# A nanobody against a Corynebacterium helix-turn-helix protein

The target is a helix-turn-helix domain-containing protein from Corynebacterium.

Target sequence: MKGVSNLKLVDHAEPIAVKSSVAASLIGIAPQTLNNWRVQGKGPKYASVGANLVVYRIADIEAWLDEHVVGGEKP

Starting nanobody, numbered sequentially along the chain: QVQLQESGGGLVQAGGSLRLSCAASGSTSSILFMGWYRQAPGKEREQVAGIFRRGGTTYADSVKGRFTISRDNDTVYLQMNSLKPEDTAVYYCAAFVENPDDPYDLKEYWGQGTQVTVSS

Here is the predicted structure of the unmutated complex.
Amino acid sequence: MKGVSNLKLVDHAEPIAVKSSVAASLIGIAPQTLNNWRVQGKGPKYASVGANLVVYRIADIEAWLDEHVVGGEKP
Amino acid sequence: QVQLQESGGGLVQAGGSLRLSCAASGSTSSILFMGWYRQAPGKEREQVAGIFRRGGTTYADSVKGRFTISRDNDTVYLQMNSLKPEDTAVYYCAAFVENPDDPYDLKEYWGQGTQVTVSS
Repeated sequence: MKGVSNLKLVDHAEPIAVKSSVAASLIGIAPQTLNNWRVQGKGPKYASVGANLVVYRIADIEAWLDEHVVGGEKP
Repeated sequence: QVQLQESGGGLVQAGGSLRLSCAASGSTSSILFMGWYRQAPGKEREQVAGIFRRGGTTYADSVKGRFTISRDNDTVYLQMNSLKPEDTAVYYCAAFVENPDDPYDLKEYWGQGTQVTVSS
């Protein structure tokens, strides 16, 4: 099984995943910071796709942000 | 395709407040995230705040406790309180949208920007 040809980025109920640079933009950090977090075992969950692509599911980014809310209401 | 219309910028004294609005139109059901970004002269554009379709929010450390992002349908608001001269910048609304042509990238749509100037 190579690539994600059967995974669709559409408005269905399927989880949407984005590449690391997009994930960094959504979180509001530099791409290198997110890269460093992966090396350190920090940050949102991610998956490897093939040899060289790291992706983050939008739901996992949101879950990680919820865990790190400062000053907000508890979910 | 998504169009963004920003409003609410202007000149305000330090300590004051402004409320920015960004109305999205077009294919808005595909928007996964909307955010405010700013760019001051000679600086890189930075994220100020954002809101996910499911309601999760993110804030730059420099604005936490002073700025609040919220959404009403396809309009996103940024309430900016306790404004400081360093908040002076052009503020851009952005929408990140599903991209059927690249499964792991999002299409970005940007407003034209609105000037916020905070005088001391």

Every structure and binding outcome here comes from computation, and none has been measured.

## CDR2 and the target's helices

The first mutant carries R54P in CDR2 and scores far below the starting design. Binder R54 only grazes target E62, yet with proline the nanobody can no longer be placed reliably. Since so little side-chain contact is at stake, the likelier cause is the backbone: proline restricts the loop's shape and removes an amide hydrogen.

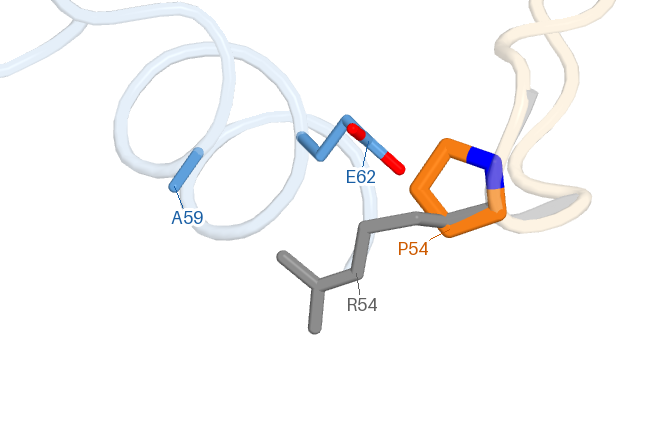
R54P laid onto the earlier design's pose, with the old side chain gray, the new one orange, and target A59 and E62 blue. Here and below, any dashes link polar atoms that lie close in one sampled model; the text counts only contacts that most of the models share.

With the CDR2 swap T58Y, predicted affinity decreases. Binder T58 hydrogen-bonds to the backbone of target I27 and rests against target L65, whereas tyrosine keeps only the L65 contact. Elsewhere, binder Y37 and E108 gain hydrogen bonds, Q47 shifts its packing, and Y104 loses touch with target V18. The large ring may be nudging the whole nanobody out of its earlier fit.

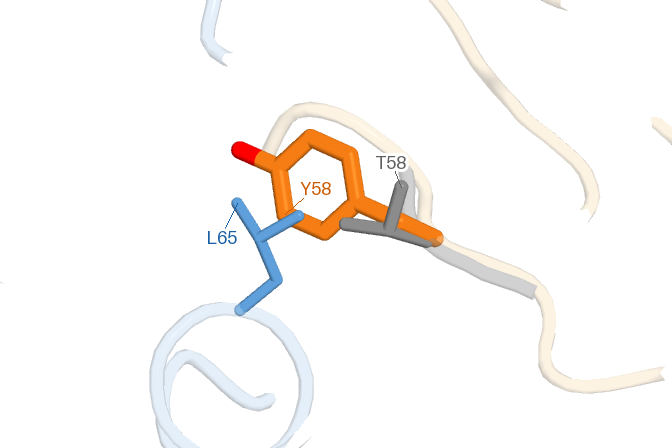
T58Y beside target L65, with the old binder laid onto the new pose.

F52L, also in CDR2, is strongly disfavored by the calculation. Binder F52 lies against a largely hydrophobic helical surface formed by target L26, I58, I61, E62 and L65, and the mutant has no dependable pose. Leucine is hydrophobic too, but probably too small to cover the surface that the ring spans.

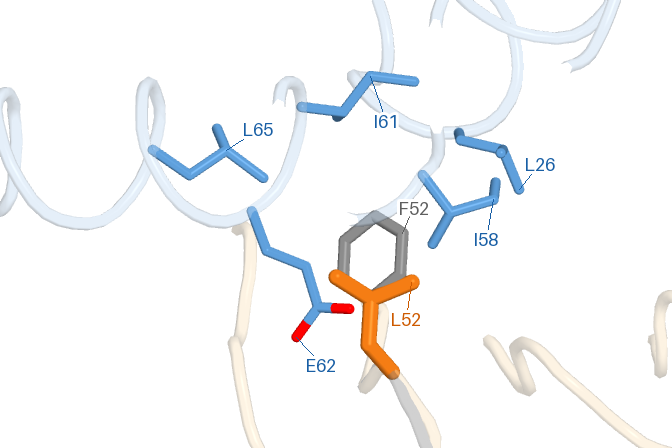
F52L laid onto the earlier design's pose, among target L26, I58, I61, E62 and L65.

Back at position 58, T58M makes the modelled interaction weaker. Its placement is uncertain, so its contacts cannot be read. Methionine lacks both the hydroxyl and the compact branched shape of threonine, and either could matter beside target I27 and L65.

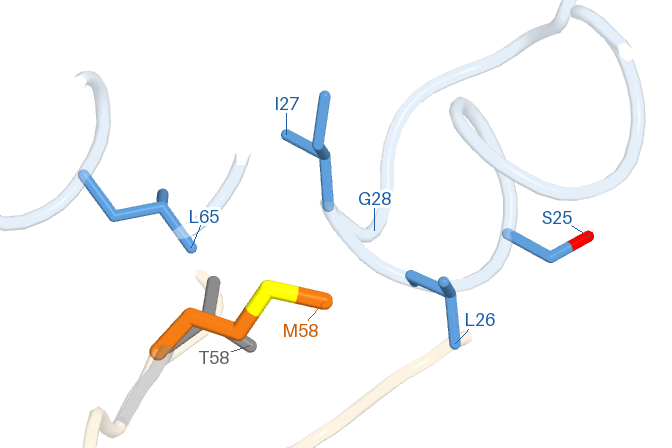
T58M laid onto the earlier design's pose, near target S25, L26, I27, G28 and L65.

## CDR3 and the region around target V18

The CDR3 swap L106F scores far below the working design, which is still the starting sequence. Binder L106 nestles among target V18, V22 and L26, where a strand meets a helix. No convincing complex emerges with phenylalanine, suggesting that this site has too little room for a rigid ring.

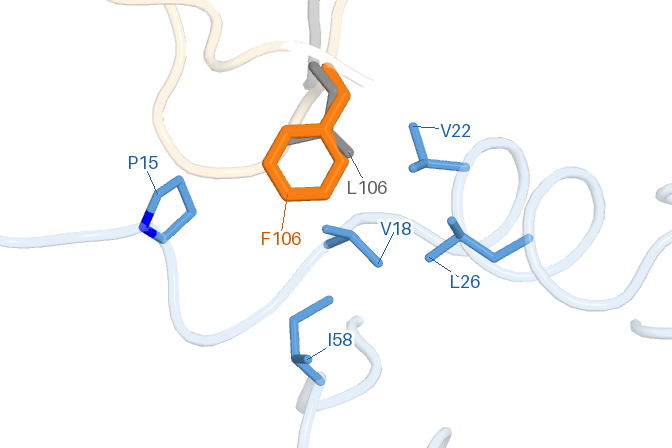
L106F with target P15, V18, V22, L26 and I58.

Y104E, in the same loop, is disfavored by the calculation. Binder Y104 lies across the target's strand residues A17, V18, L53 and V55, while its backbone pairs with that of target K19. The mutant's position is unresolved, plausibly because a charged carboxylate is a poor substitute for a ring on this nonpolar surface.

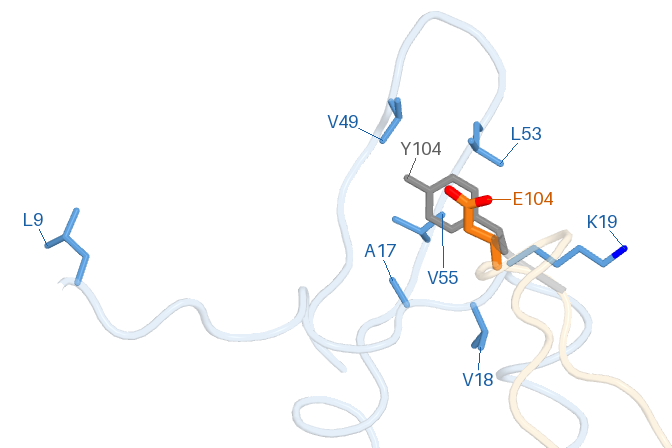
Y104E with target residues including A17, V18, K19, L53 and V55.

## CDR2 beside target L65

With T58V in CDR2, predicted affinity increases greatly, and this mutant becomes the working design. Valine gives up the hydrogen bond to the backbone of target I27 and instead packs against both I27 and L65, while binder Q47 loses its packing on target G28. Valine has nearly the shape of threonine, with a methyl in place of the hydroxyl. Read alongside tyrosine and methionine, it suggests that the site prefers a side chain that is compact as well as nonpolar.

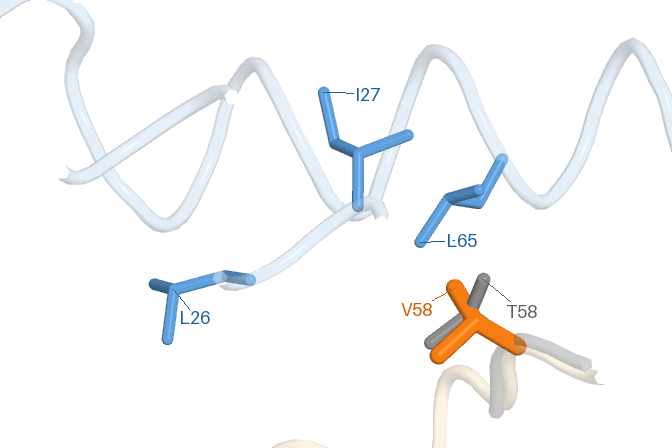
T58V with target L26, I27 and L65.

G56A changes a nearby CDR2 residue, and the modelled interface improves, so the swap joins V58 in the working design. Glycine offers a backbone hydrogen bond to target E62, whereas alanine packs against target E62 and L65. The added methyl probably fills a small space along the helix, and may also steady the loop.

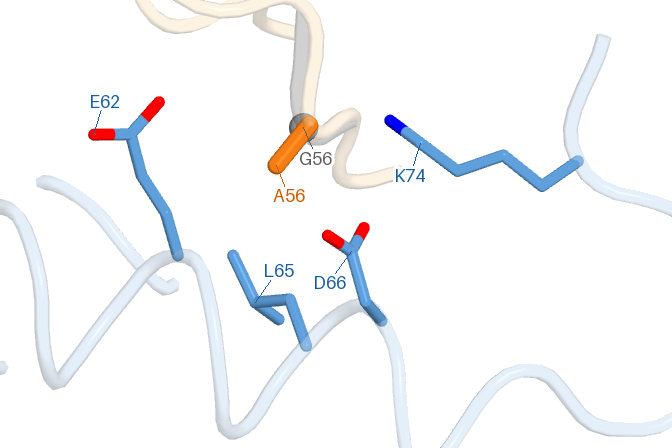
G56A with target E62, L65, D66 and K74.

## CDR2 and CDR3 together

Combining F52W in CDR2 with F96P and Y104F in CDR3 makes the modelled interaction much weaker. In the working design, F52 covers the target's helical patch, F96 touches target L26, and Y104 covers the target's strands. The mutant cannot be positioned with confidence. Crowding by tryptophan or distortion by proline could contribute, but this mutant cannot apportion the loss among its swaps.

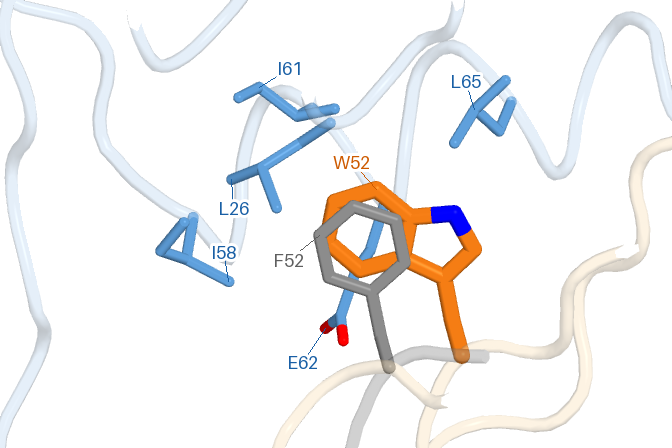
F52W with target L26, I58, I61, E62 and L65.

A mutant with R53P and G55E in CDR2 and Y104D in CDR3 scores below the working design. Binder positions 53 and 55 only skim the target before and after, and A56 gains a backbone hydrogen bond to target E62. D104 keeps the backbone pairing with target K19 but loses all the tyrosine's packing. That loss is a plausible cause, consistent with Y104E, although the other swaps may share responsibility.

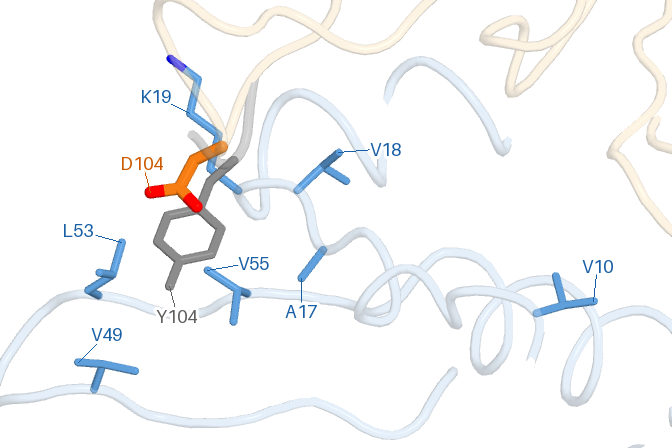
Y104D with target residues including A17, V18, K19, L53 and V55.

## The loops facing target I16, L26 and E62

L32M, in CDR1, leaves predicted affinity about the same and is not kept. Either side chain rests on target I16, so this contact seems tolerant of shape. Binder G55 and A56 gain backbone hydrogen bonds to target E62, while Q47 loses its bond to target G28, with no evident net effect.

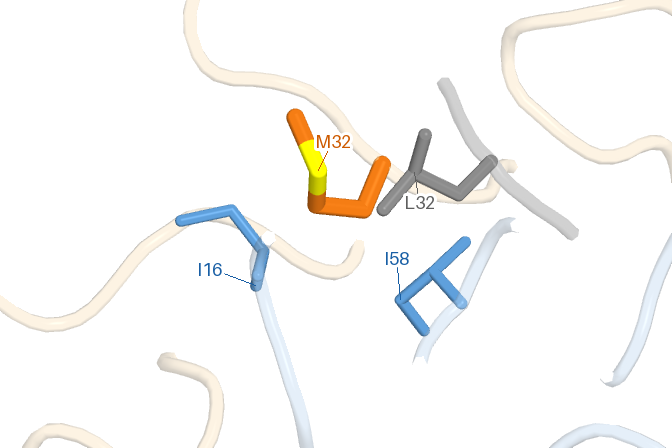
L32M with target I16 and I58.

The CDR3 swap P103I scores level with the working design and is set aside. Proline has no consistent contact with the target, and isoleucine merely brushes target A17, apparently burying too little surface to matter.

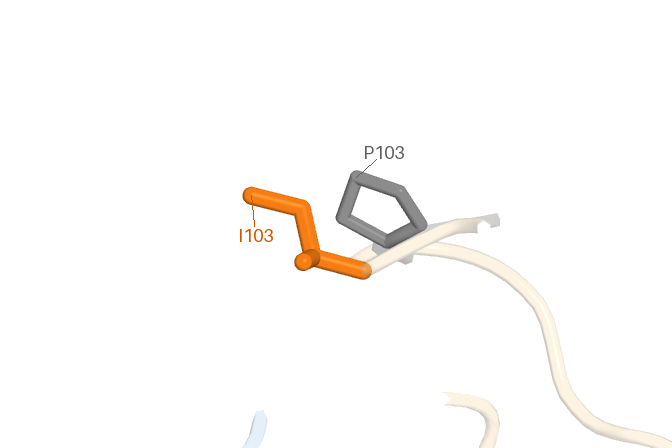
P103I, with no target residue close enough to be drawn.

With G55W in CDR2, the modelled interface deteriorates. Glycine lies at the fringe of target E62 and K74, and tryptophan makes only a glancing contact with E62. These contacts do not explain the decline, though the loop may depend on glycine's conformational freedom.

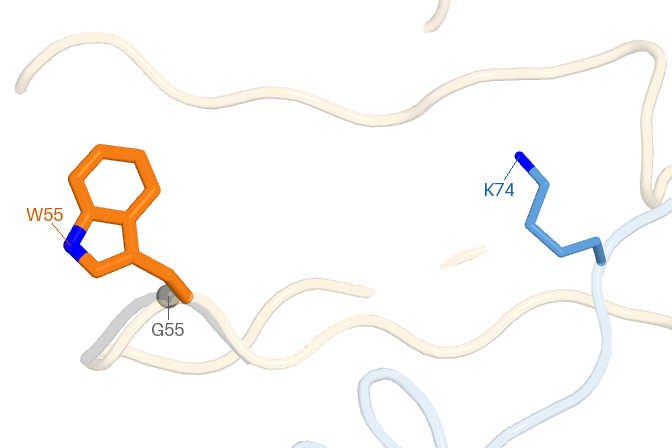
G55W near target K74.

E98Y, in CDR3, is neither favored nor disfavored by the calculation, and the working design stays as it is. Both residues lean on target I16, so the ring seems to add little beyond what glutamate's methylene groups already supply.

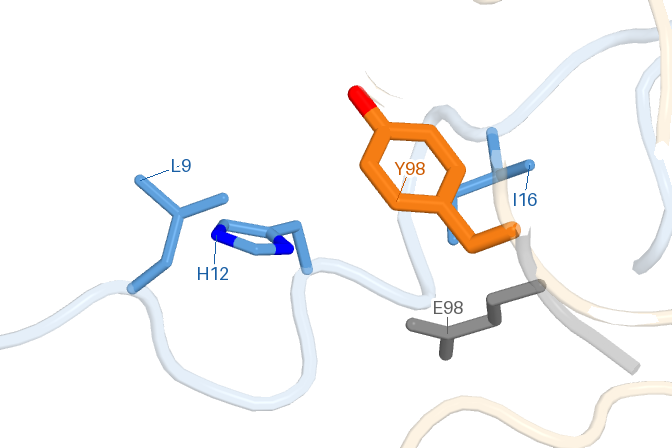
E98Y with target L9, H12 and I16.

When the CDR3 swap F96P is made alone, predicted affinity decreases sharply. Phenylalanine packs against target L26, which proline scarcely reaches, and proline may also distort the base of the loop. This swap could by itself account for the earlier result with F52W and Y104F, whose individual effects remain unknown.

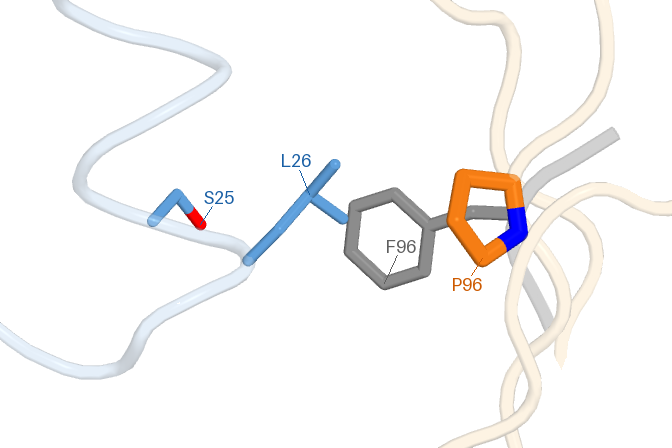
F96P with target S25 and L26.

T57R, in CDR2, leaves the modelled interaction essentially unchanged and is not carried forward. Threonine and arginine alike make only marginal contact with target L65, which may be why added length and charge are tolerated.

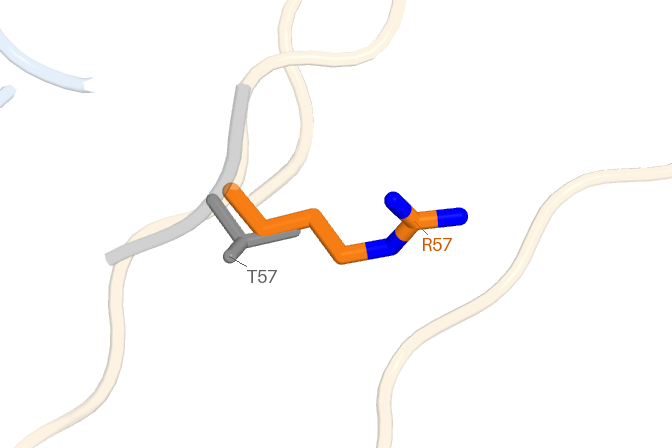
T57R, with no target residue near enough to be shown.

A mutant joining R54G in CDR2 to E98Y and P103I in CDR3 is favored by the calculation, and all three swaps enter the working design. Before the change, R54 packs against target E62 and hydrogen-bonds to it through the backbone. G54 keeps only the bond, while binder G55 and A56 gain backbone bonds to E62. Y98 retains the contact with target I16, and I103 grazes target A17. Because E98Y and P103I are each neutral alone, one reading is that glycine lets CDR2 settle around E62. R54G is never tested alone, however, so the gain belongs to the combination.

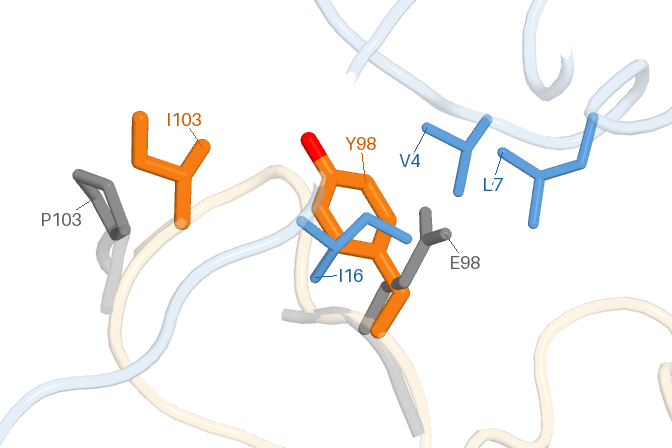
E98Y and P103I with target V4, L7 and I16, the old binder laid onto the new pose.

## The interface as a whole

The best design carries R54G, G56A, T58V, E98Y and P103I. It scores far above the starting nanobody, and its interface is predicted with confidence.

Final sequence: QVQLQESGGGLVQAGGSLRLSCAASGSTSSILFMGWYRQAPGKEREQVAGIFRGGATVYADSVKGRFTISRDNDTVYLQMNSLKPEDTAVYYCAAFVYNPDDIYDLKEYWGQGTQVTVSS

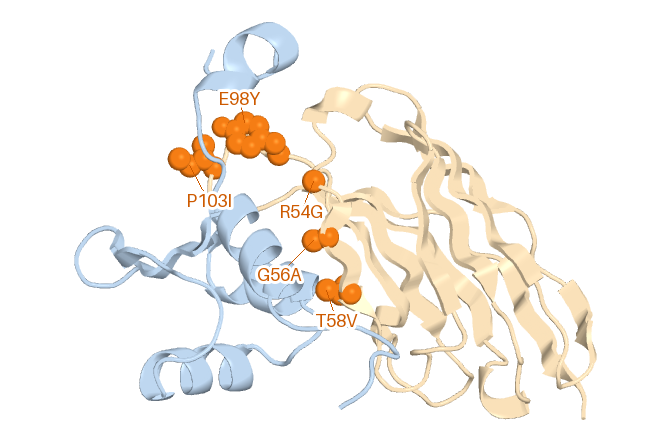
The final complex, with the target pale blue, the binder pale orange, and side chains that differ from the start as orange spheres.

The predictions favor a binder that covers this target's hydrophobic surface with closely matched side chains. Binder F52 spans the helical patch, F33, F96 and L106 gather around target L26, and Y104 covers the strands. A compact nonpolar residue at 58 and an alanine at 56 extend the packing to target L65.

Polar contacts frame this core in the model. The binder backbone from 54 to 56 hydrogen-bonds to target E62, and framework Q47 bonds to the target backbone at L26 and G28. Target K19 pairs with the backbone of binder Y104 and forms a salt bridge with binder D105. Binder positions 32, 57, 98 and 103 tolerate the swaps tried.

In the binder, the predictions argue against shrinking F52 to leucine, placing bulky residues at 55, 58 or 106, putting an acid at 104, or introducing proline at 54 or 96.